# Nanobody substitutions against the Pathogenicity locus protein

The target is the bacterial Pathogenicity locus protein: MKTNYSKPQVIKNLKVIPGVGDKTAGDLWTLGIRQVSDLQGKDPELLYHRLCHEAGYQIDRCMLYVLRCAVYYASNPVHDPNLLKWWNWKDHSDQAKPK

The starting nanobody, numbered sequentially rather than by an antibody scheme, is: EVQLQASGGGLVQAGGSLRLSCAASGRSFSAYSVAWFRQAPGKEREFVTAITAFGGRTSYTDSVKGRFTISRDNAKNTVYLEMNSLKPEDTAVYYCATALATYLSSLRRESSLKYWGQGTQVTVSS

Predicted starting complex, target first:
């Protein structure tokens, strides 16, 4: 039986994802994410772009790294512990300075 | 750490087809975006195509659009490059390379790719 959780409960449940606190879980709620499995198959670049669009400014790039980690977490039953550290998802080389 | 092996090259007549494979060793291949580059004799290595780790987004250099198709099979830790309607201009050593998930646009630049496979030769004769 499918359970419809309240927003506070959804936020609590999403915080199991490494790097996801109250603010990020709230952002995921805004994106329509209601459970960890809803992140399976999502594109963290598109999620980040949507958040920036909704906010009206470019959110700190660390949010993108957290989203990459979150999608990895949700999409894989077994995890490499190093890939559960959201800061390891930063861009390689000079991508950190996009136009 | 990821080790890559590109294979499937060979000699083919113009108009023919080949499928290249980029097989990876190591855990978590599904977290890596993959790009193909090629280097013709006497030329700089150039971007051909890429596929992202998440969302399966793809990019192609203009000269191969409609003829080449990139795909991935995470269960086999392999990315494929299907090359159809091959032209003599496609003759090159083809390399696959990876980076942990990143922007699709950054995969066009060699400096963004961390792990590189050995190349496989593709020769297209008239």

All structures here are predictions, and every binding outcome is inferred from them rather than measured.

## Trial 1: G55S

Gly55, in the binder's CDR2, only grazes the target's Gly41 and Lys42. With serine in its place, the design comes out ahead of the start in the prediction. Ser55 rests against the target's Asp43, where a small polar side chain plausibly suits the carboxylate. The variant becomes the current lead.

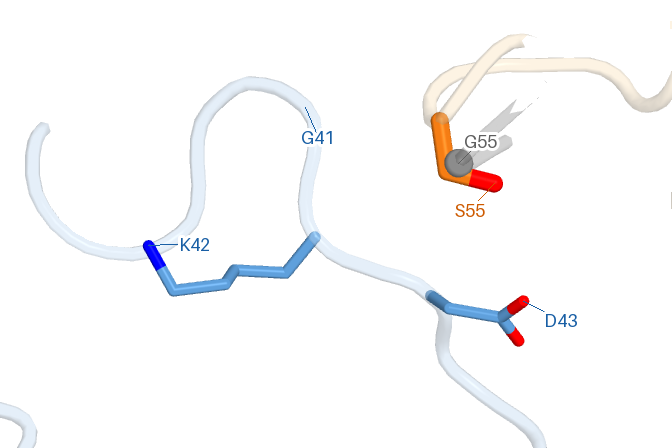
G55S beside the target's Gly41, Lys42 and Asp43, with the old side chain in gray, the new in orange and target residues in blue. In every panel, a dashed line is a polar contact in that particular model; the text goes by what most predictions agree on, which may be fewer bonds.

## Trial 2: R27V

The binder's Arg27, in CDR1, forms a salt bridge with the target's Asp80. Replacing it with valine leaves the prediction about level with the current lead. Val27 finds no lasting partner, so the salt bridge appears dispensable. The substitution is not kept.

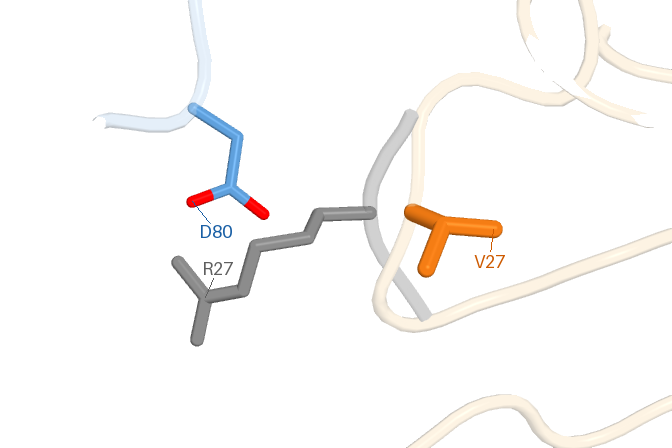
R27V with the target's Asp80.

## Trial 3: Y103L

In CDR3, the binder's Tyr103 lies against the target's Glu45, His49 and Leu64 and hydrogen-bonds to His49. The leucine variant comes out behind in the prediction and is dropped. Of those partners, Leu103 retains only Glu45, probably because it lacks both the reach and the hydroxyl of tyrosine.

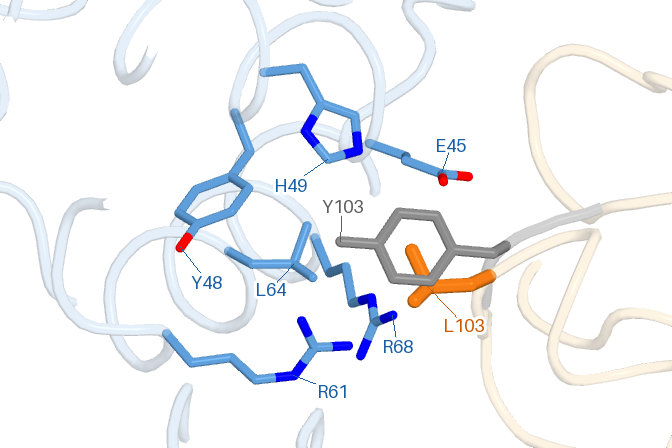
Y103L among the target's Glu45, Tyr48, His49, Arg61, Leu64 and Arg68.

## Trial 4: T102I

Thr102, also in the binder's CDR3, makes only glancing contact with the target's Glu45, Arg68 and Asp91. The prediction puts isoleucine far behind the current lead, and threonine stays. Ile102 merely brushes the target's Arg68 and His92. A larger hydrophobic group may be poorly accommodated among these charged residues.

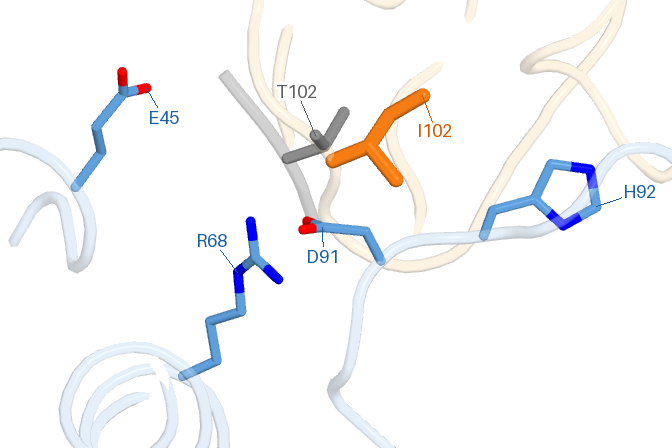
T102I with the target's Glu45, Arg68, Asp91 and His92.

## Trial 5: L104F

The binder's Leu104, in CDR3, has no persistent contact with the target. Phenylalanine here comes out ahead in the prediction, and L104F joins G55S in the current lead.

Phe104 hydrogen-bonds through its backbone to the target's Glu45. Elsewhere, the binder's Phe54 gains contact with the target's Ser75, Arg57 with Leu46, and Ala101 forms a backbone-to-backbone bond with His92, although a few other contacts lapse. Since the bond to Glu45 uses the main chain, the ring may help indirectly by shaping the loop.

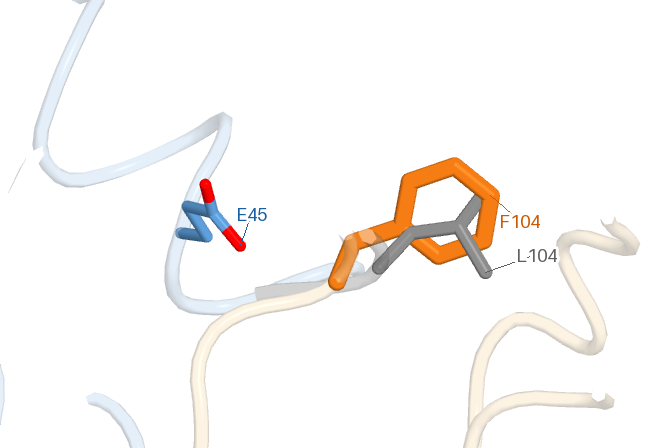
L104F with the target's Glu45.

## Trial 6: F104V

Valine replaces the binder's Phe104, whose backbone bonds to the target's Glu45. This design falls far behind in the prediction, so phenylalanine remains. Val104 has no stable target contact, and the binder's Ala101 loses its contacts with the target's Arg68 and His92. A short, β-branched side chain may fail to support the loop conformation that the ring favors.

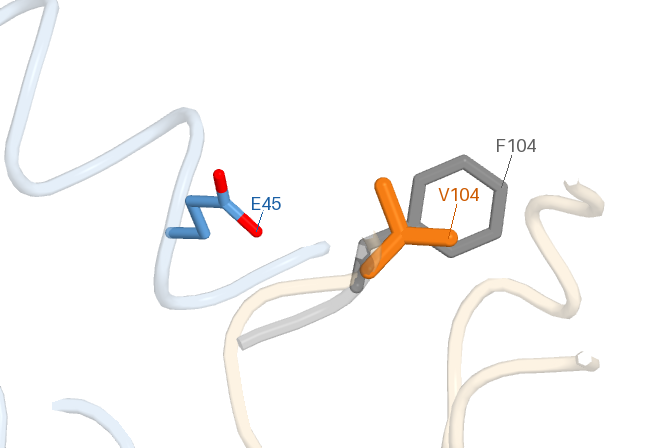
F104V with the target's Glu45.

## Trial 7: S30N

Ser30, in the binder's CDR1, hydrogen-bonds to the target's Asn76. Asparagine comes out ahead in the prediction, and the current lead now carries S30N, G55S and L104F.

Asn30 keeps the same bond, so its own contacts do not explain the gain. The longer amide may let the binder settle differently: its Ser28 and Thr102 gain hydrogen bonds to the target's Tyr72 and Asp91, respectively, and its Ala31 meets the target's Trp89, while the backbone bond to His92 is lost.

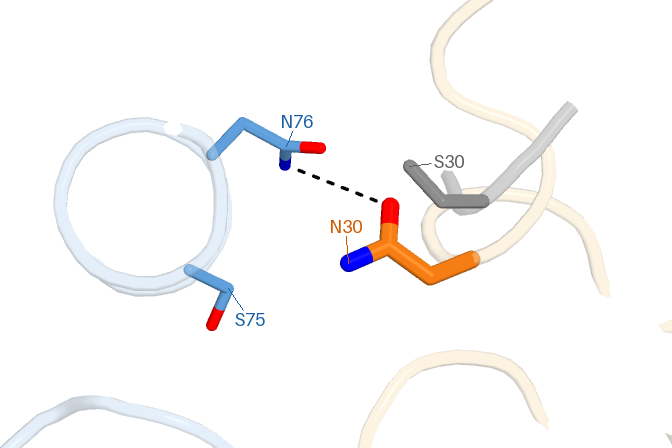
S30N with the target's Ser75 and Asn76.

## Trial 8: S55D

In the current lead, the binder's Ser55 both touches and hydrogen-bonds to the target's Asp43. Changing it to aspartate leaves the design far behind in the prediction, and serine is retained. The variant cannot be placed reliably on the target, so its contacts are unknown. Repulsion is a likely cause, since a carboxylate would face Asp43 where a hydrogen-bond donor stood.

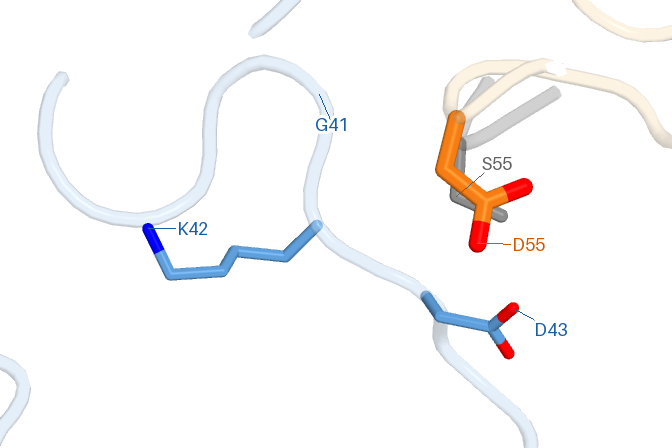
S55D laid onto the earlier design's pose, with the target's Gly41, Lys42 and Asp43.

## Trial 9: Y103H

The binder's Tyr103 now lies against the target's Glu45, Arg61, Leu64 and Asp91, hydrogen-bonding to Arg61 and, through its backbone, to Asp91. Histidine comes out far behind in the prediction and is discarded.

His103 only skims the target's Glu45, Arg61, Arg68 and Asp91, and the neighboring Thr102 loses its bond to Asp91. Together with the leucine result, this suggests that the site needs the full length of tyrosine, with a polar tip on a broad ring.

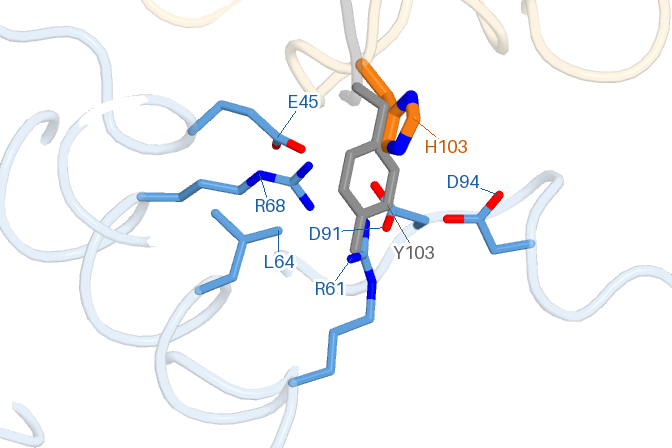
Y103H among the target's Glu45, Arg61, Leu64, Arg68, Asp91 and Asp94.

## Trial 10: F54Y

Phe54, in the binder's CDR2, nestles among the target's Pro44, Val71, Tyr72, Ser75 and Trp89. Tyrosine adds only a hydroxyl, and the prediction places it far behind the current lead, which is unchanged.

Tyr54 gains a hydrogen bond to the target's Asn76 and contact with Gly41, but leaves Pro44 and Trp89. The binder's Ala31 also loses Trp89, and its Leu100 loses the target's Leu83. The hydroxyl seems to displace the ring from a largely hydrophobic pocket, at a cost that one new bond does not repay.

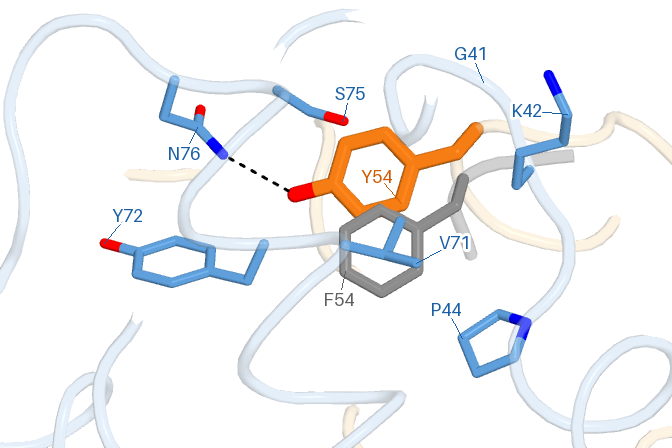
F54Y among the target's Gly41, Lys42, Pro44, Val71, Tyr72, Ser75 and Asn76.

## Trial 11: F104L

This substitution returns the binder's Phe104, with its backbone bond to the target's Glu45, to the original leucine. The reversion comes out behind in the prediction and is not adopted. Leu104 again lacks a durable contact, and the binder's Arg57 loses its salt bridge to Glu45. The apparent benefit of the ring thus persists alongside S30N.

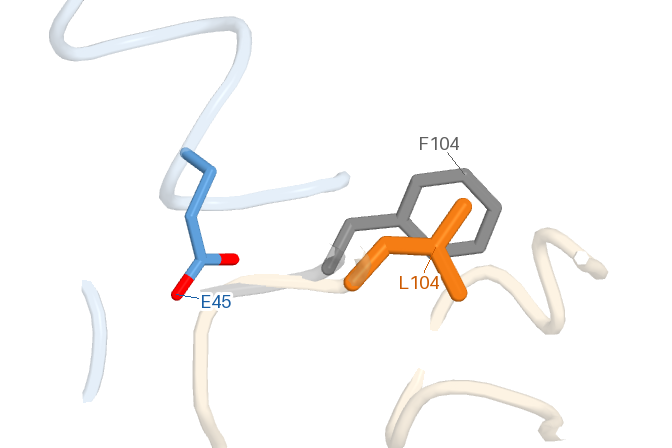
F104L with the target's Glu45.

## Trial 12: F54L

Leucine takes the place of the binder's Phe54 in the pocket lined by the target's Pro44, Val71, Tyr72, Ser75 and Trp89. In the prediction it trails the current lead by a wide margin, so Phe54 stays. Leu54 touches the target's Pro44, Arg68, Val71 and Tyr72 but misses Ser75 and Trp89. Hydrophobicity alone seems insufficient without the breadth of a flat ring.

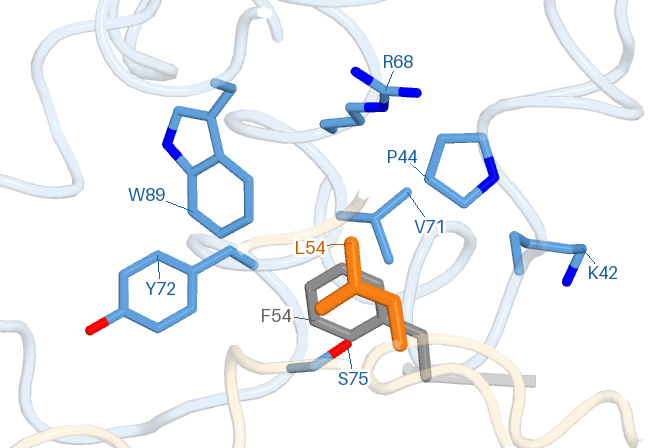
F54L among the target's Lys42, Pro44, Arg68, Val71, Tyr72, Ser75 and Trp89.

## Trial 13: T102G

Glycine removes the side chain of the binder's Thr102, which hydrogen-bonds to the target's Asp91 in the current lead. The two designs come out about even in the prediction, and threonine is kept.

Gly102 only lightly touches the target's Glu45, Arg68 and Asp91, while the binder's Tyr103 gains a hydrogen bond to the target's His49. Threonine's bond therefore appears optional, and the isoleucine penalty more likely reflects added hydrophobic bulk than a missing hydroxyl.

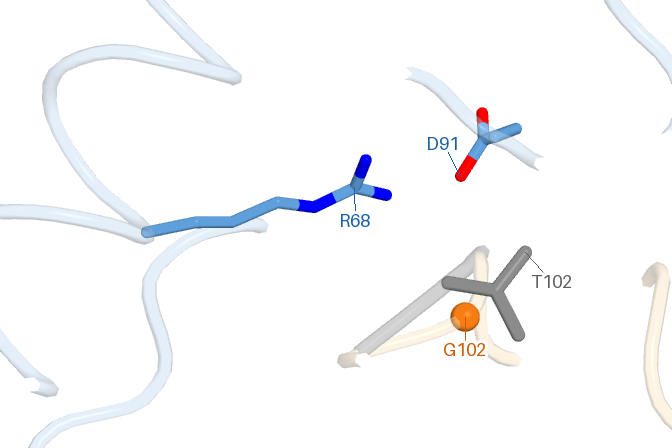
T102G with the target's Arg68 and Asp91.

## Trial 14: F54G

Here glycine replaces the binder's Phe54, removing the ring that contacts the target's Pro44, Val71, Tyr72, Ser75 and Trp89. The variant comes out far behind in the prediction and is set aside. No dependable binding orientation emerges. An empty pocket, perhaps combined with a more flexible CDR2, would account for this and supports reading Phe54 as an anchor.

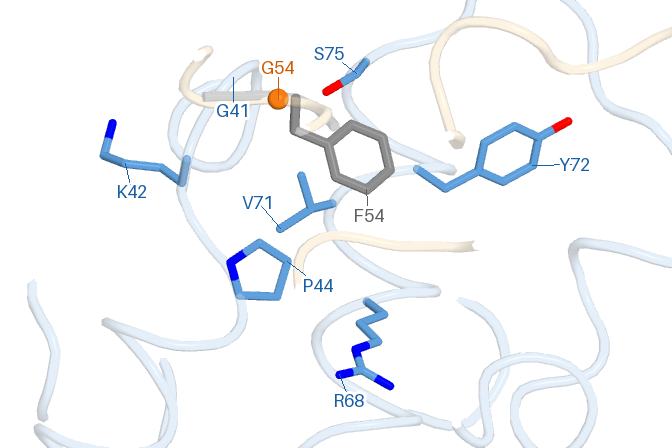
F54G laid onto the earlier design's pose, with the target's Gly41, Lys42, Pro44, Arg68, Val71, Tyr72 and Ser75.

## Trial 15: F104Y

Tyrosine adds a hydroxyl to the binder's Phe104, whose link to the target is the backbone bond with Glu45. The prediction is essentially a tie, and the current lead stands. Tyr104 preserves that bond, and the binder's Asn30 gains one to the backbone of the target's Ser75. Both aromatic residues sustain the Glu45 bond while leucine and valine do not, suggesting that the ring is what matters.

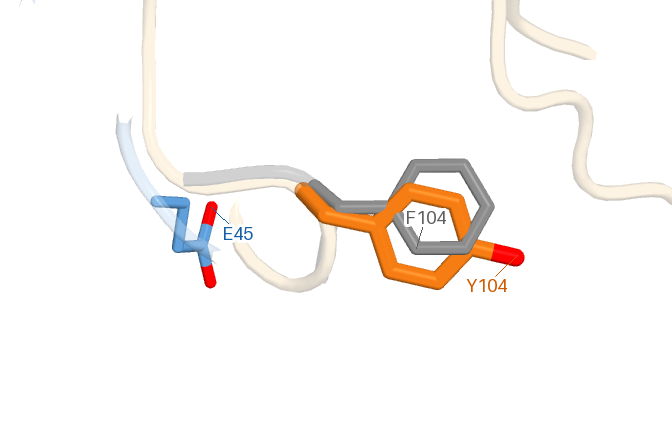
F104Y with the target's Glu45.

## Trial 16: L100Y

Leu100, in the binder's CDR3, sits against the target's Leu83 and Trp89. With tyrosine, the design lands far behind in the prediction, and leucine is retained. Tyr100 keeps Trp89 but loses Leu83, while the binder's Ala31 and Thr102 part from the target's Trp89 and Asp91, respectively. The longer, rigid ring probably fits this hydrophobic patch poorly and disturbs nearby contacts.

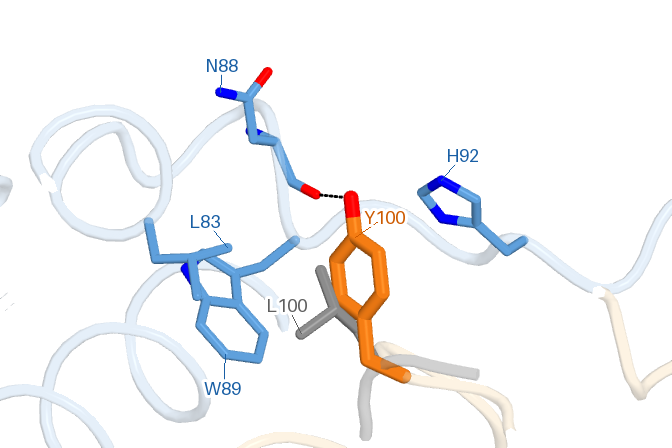
L100Y with the target's Leu83, Asn88, Trp89 and His92.

## The resulting design

The best design overall carries S30N, G55S and L104F. It comes out far ahead of the start in the prediction, with a confidently modelled interface.

Its sequence is: EVQLQASGGGLVQAGGSLRLSCAASGRSFNAYSVAWFRQAPGKEREFVTAITAFSGRTSYTDSVKGRFTISRDNAKNTVYLEMNSLKPEDTAVYYCATALATYFSSLRRESSLKYWGQGTQVTVSS

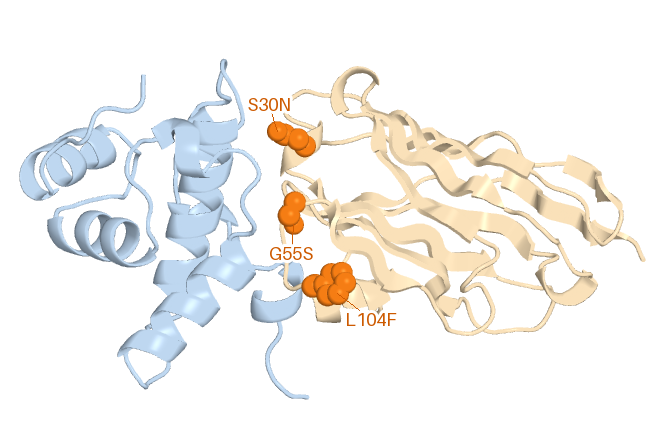
The whole final complex, with the target in pale blue, the binder in pale orange and the side chains that differ from the start as orange spheres.

## What the target asks of a binder

The predictions favor a hydrophobic core around the target's Trp89. The binder's Phe54 fills the pocket formed with Pro44, Val71, Tyr72 and Ser75, and its Leu100 spans the target's Leu83 and Trp89. The binder's Ala31 and Ala101 also touch Trp89, but were not varied. In CDR3, the predictions favor tyrosine at 103, reaching the target's Glu45, Arg61, Leu64 and Asp91, and either phenylalanine or tyrosine at 104, where the backbone bonds to Glu45.

Around this core, the preferred binder residues are polar: asparagine at 30 for the target's Asn76, and serine at 55 for its Asp43. The binder's Arg57, also untested, forms salt bridges with the target's Asp43 and Glu45. Binder position 102 accepts threonine or glycine, and the salt bridge from position 27 appears expendable.

On the binder, the predictions argue against a negative charge at 55, hydrophobic bulk at 102, tyrosine at 100, shorter side chains at 103, aliphatic ones at 104, and either shrinking Phe54 or adding a hydroxyl to it.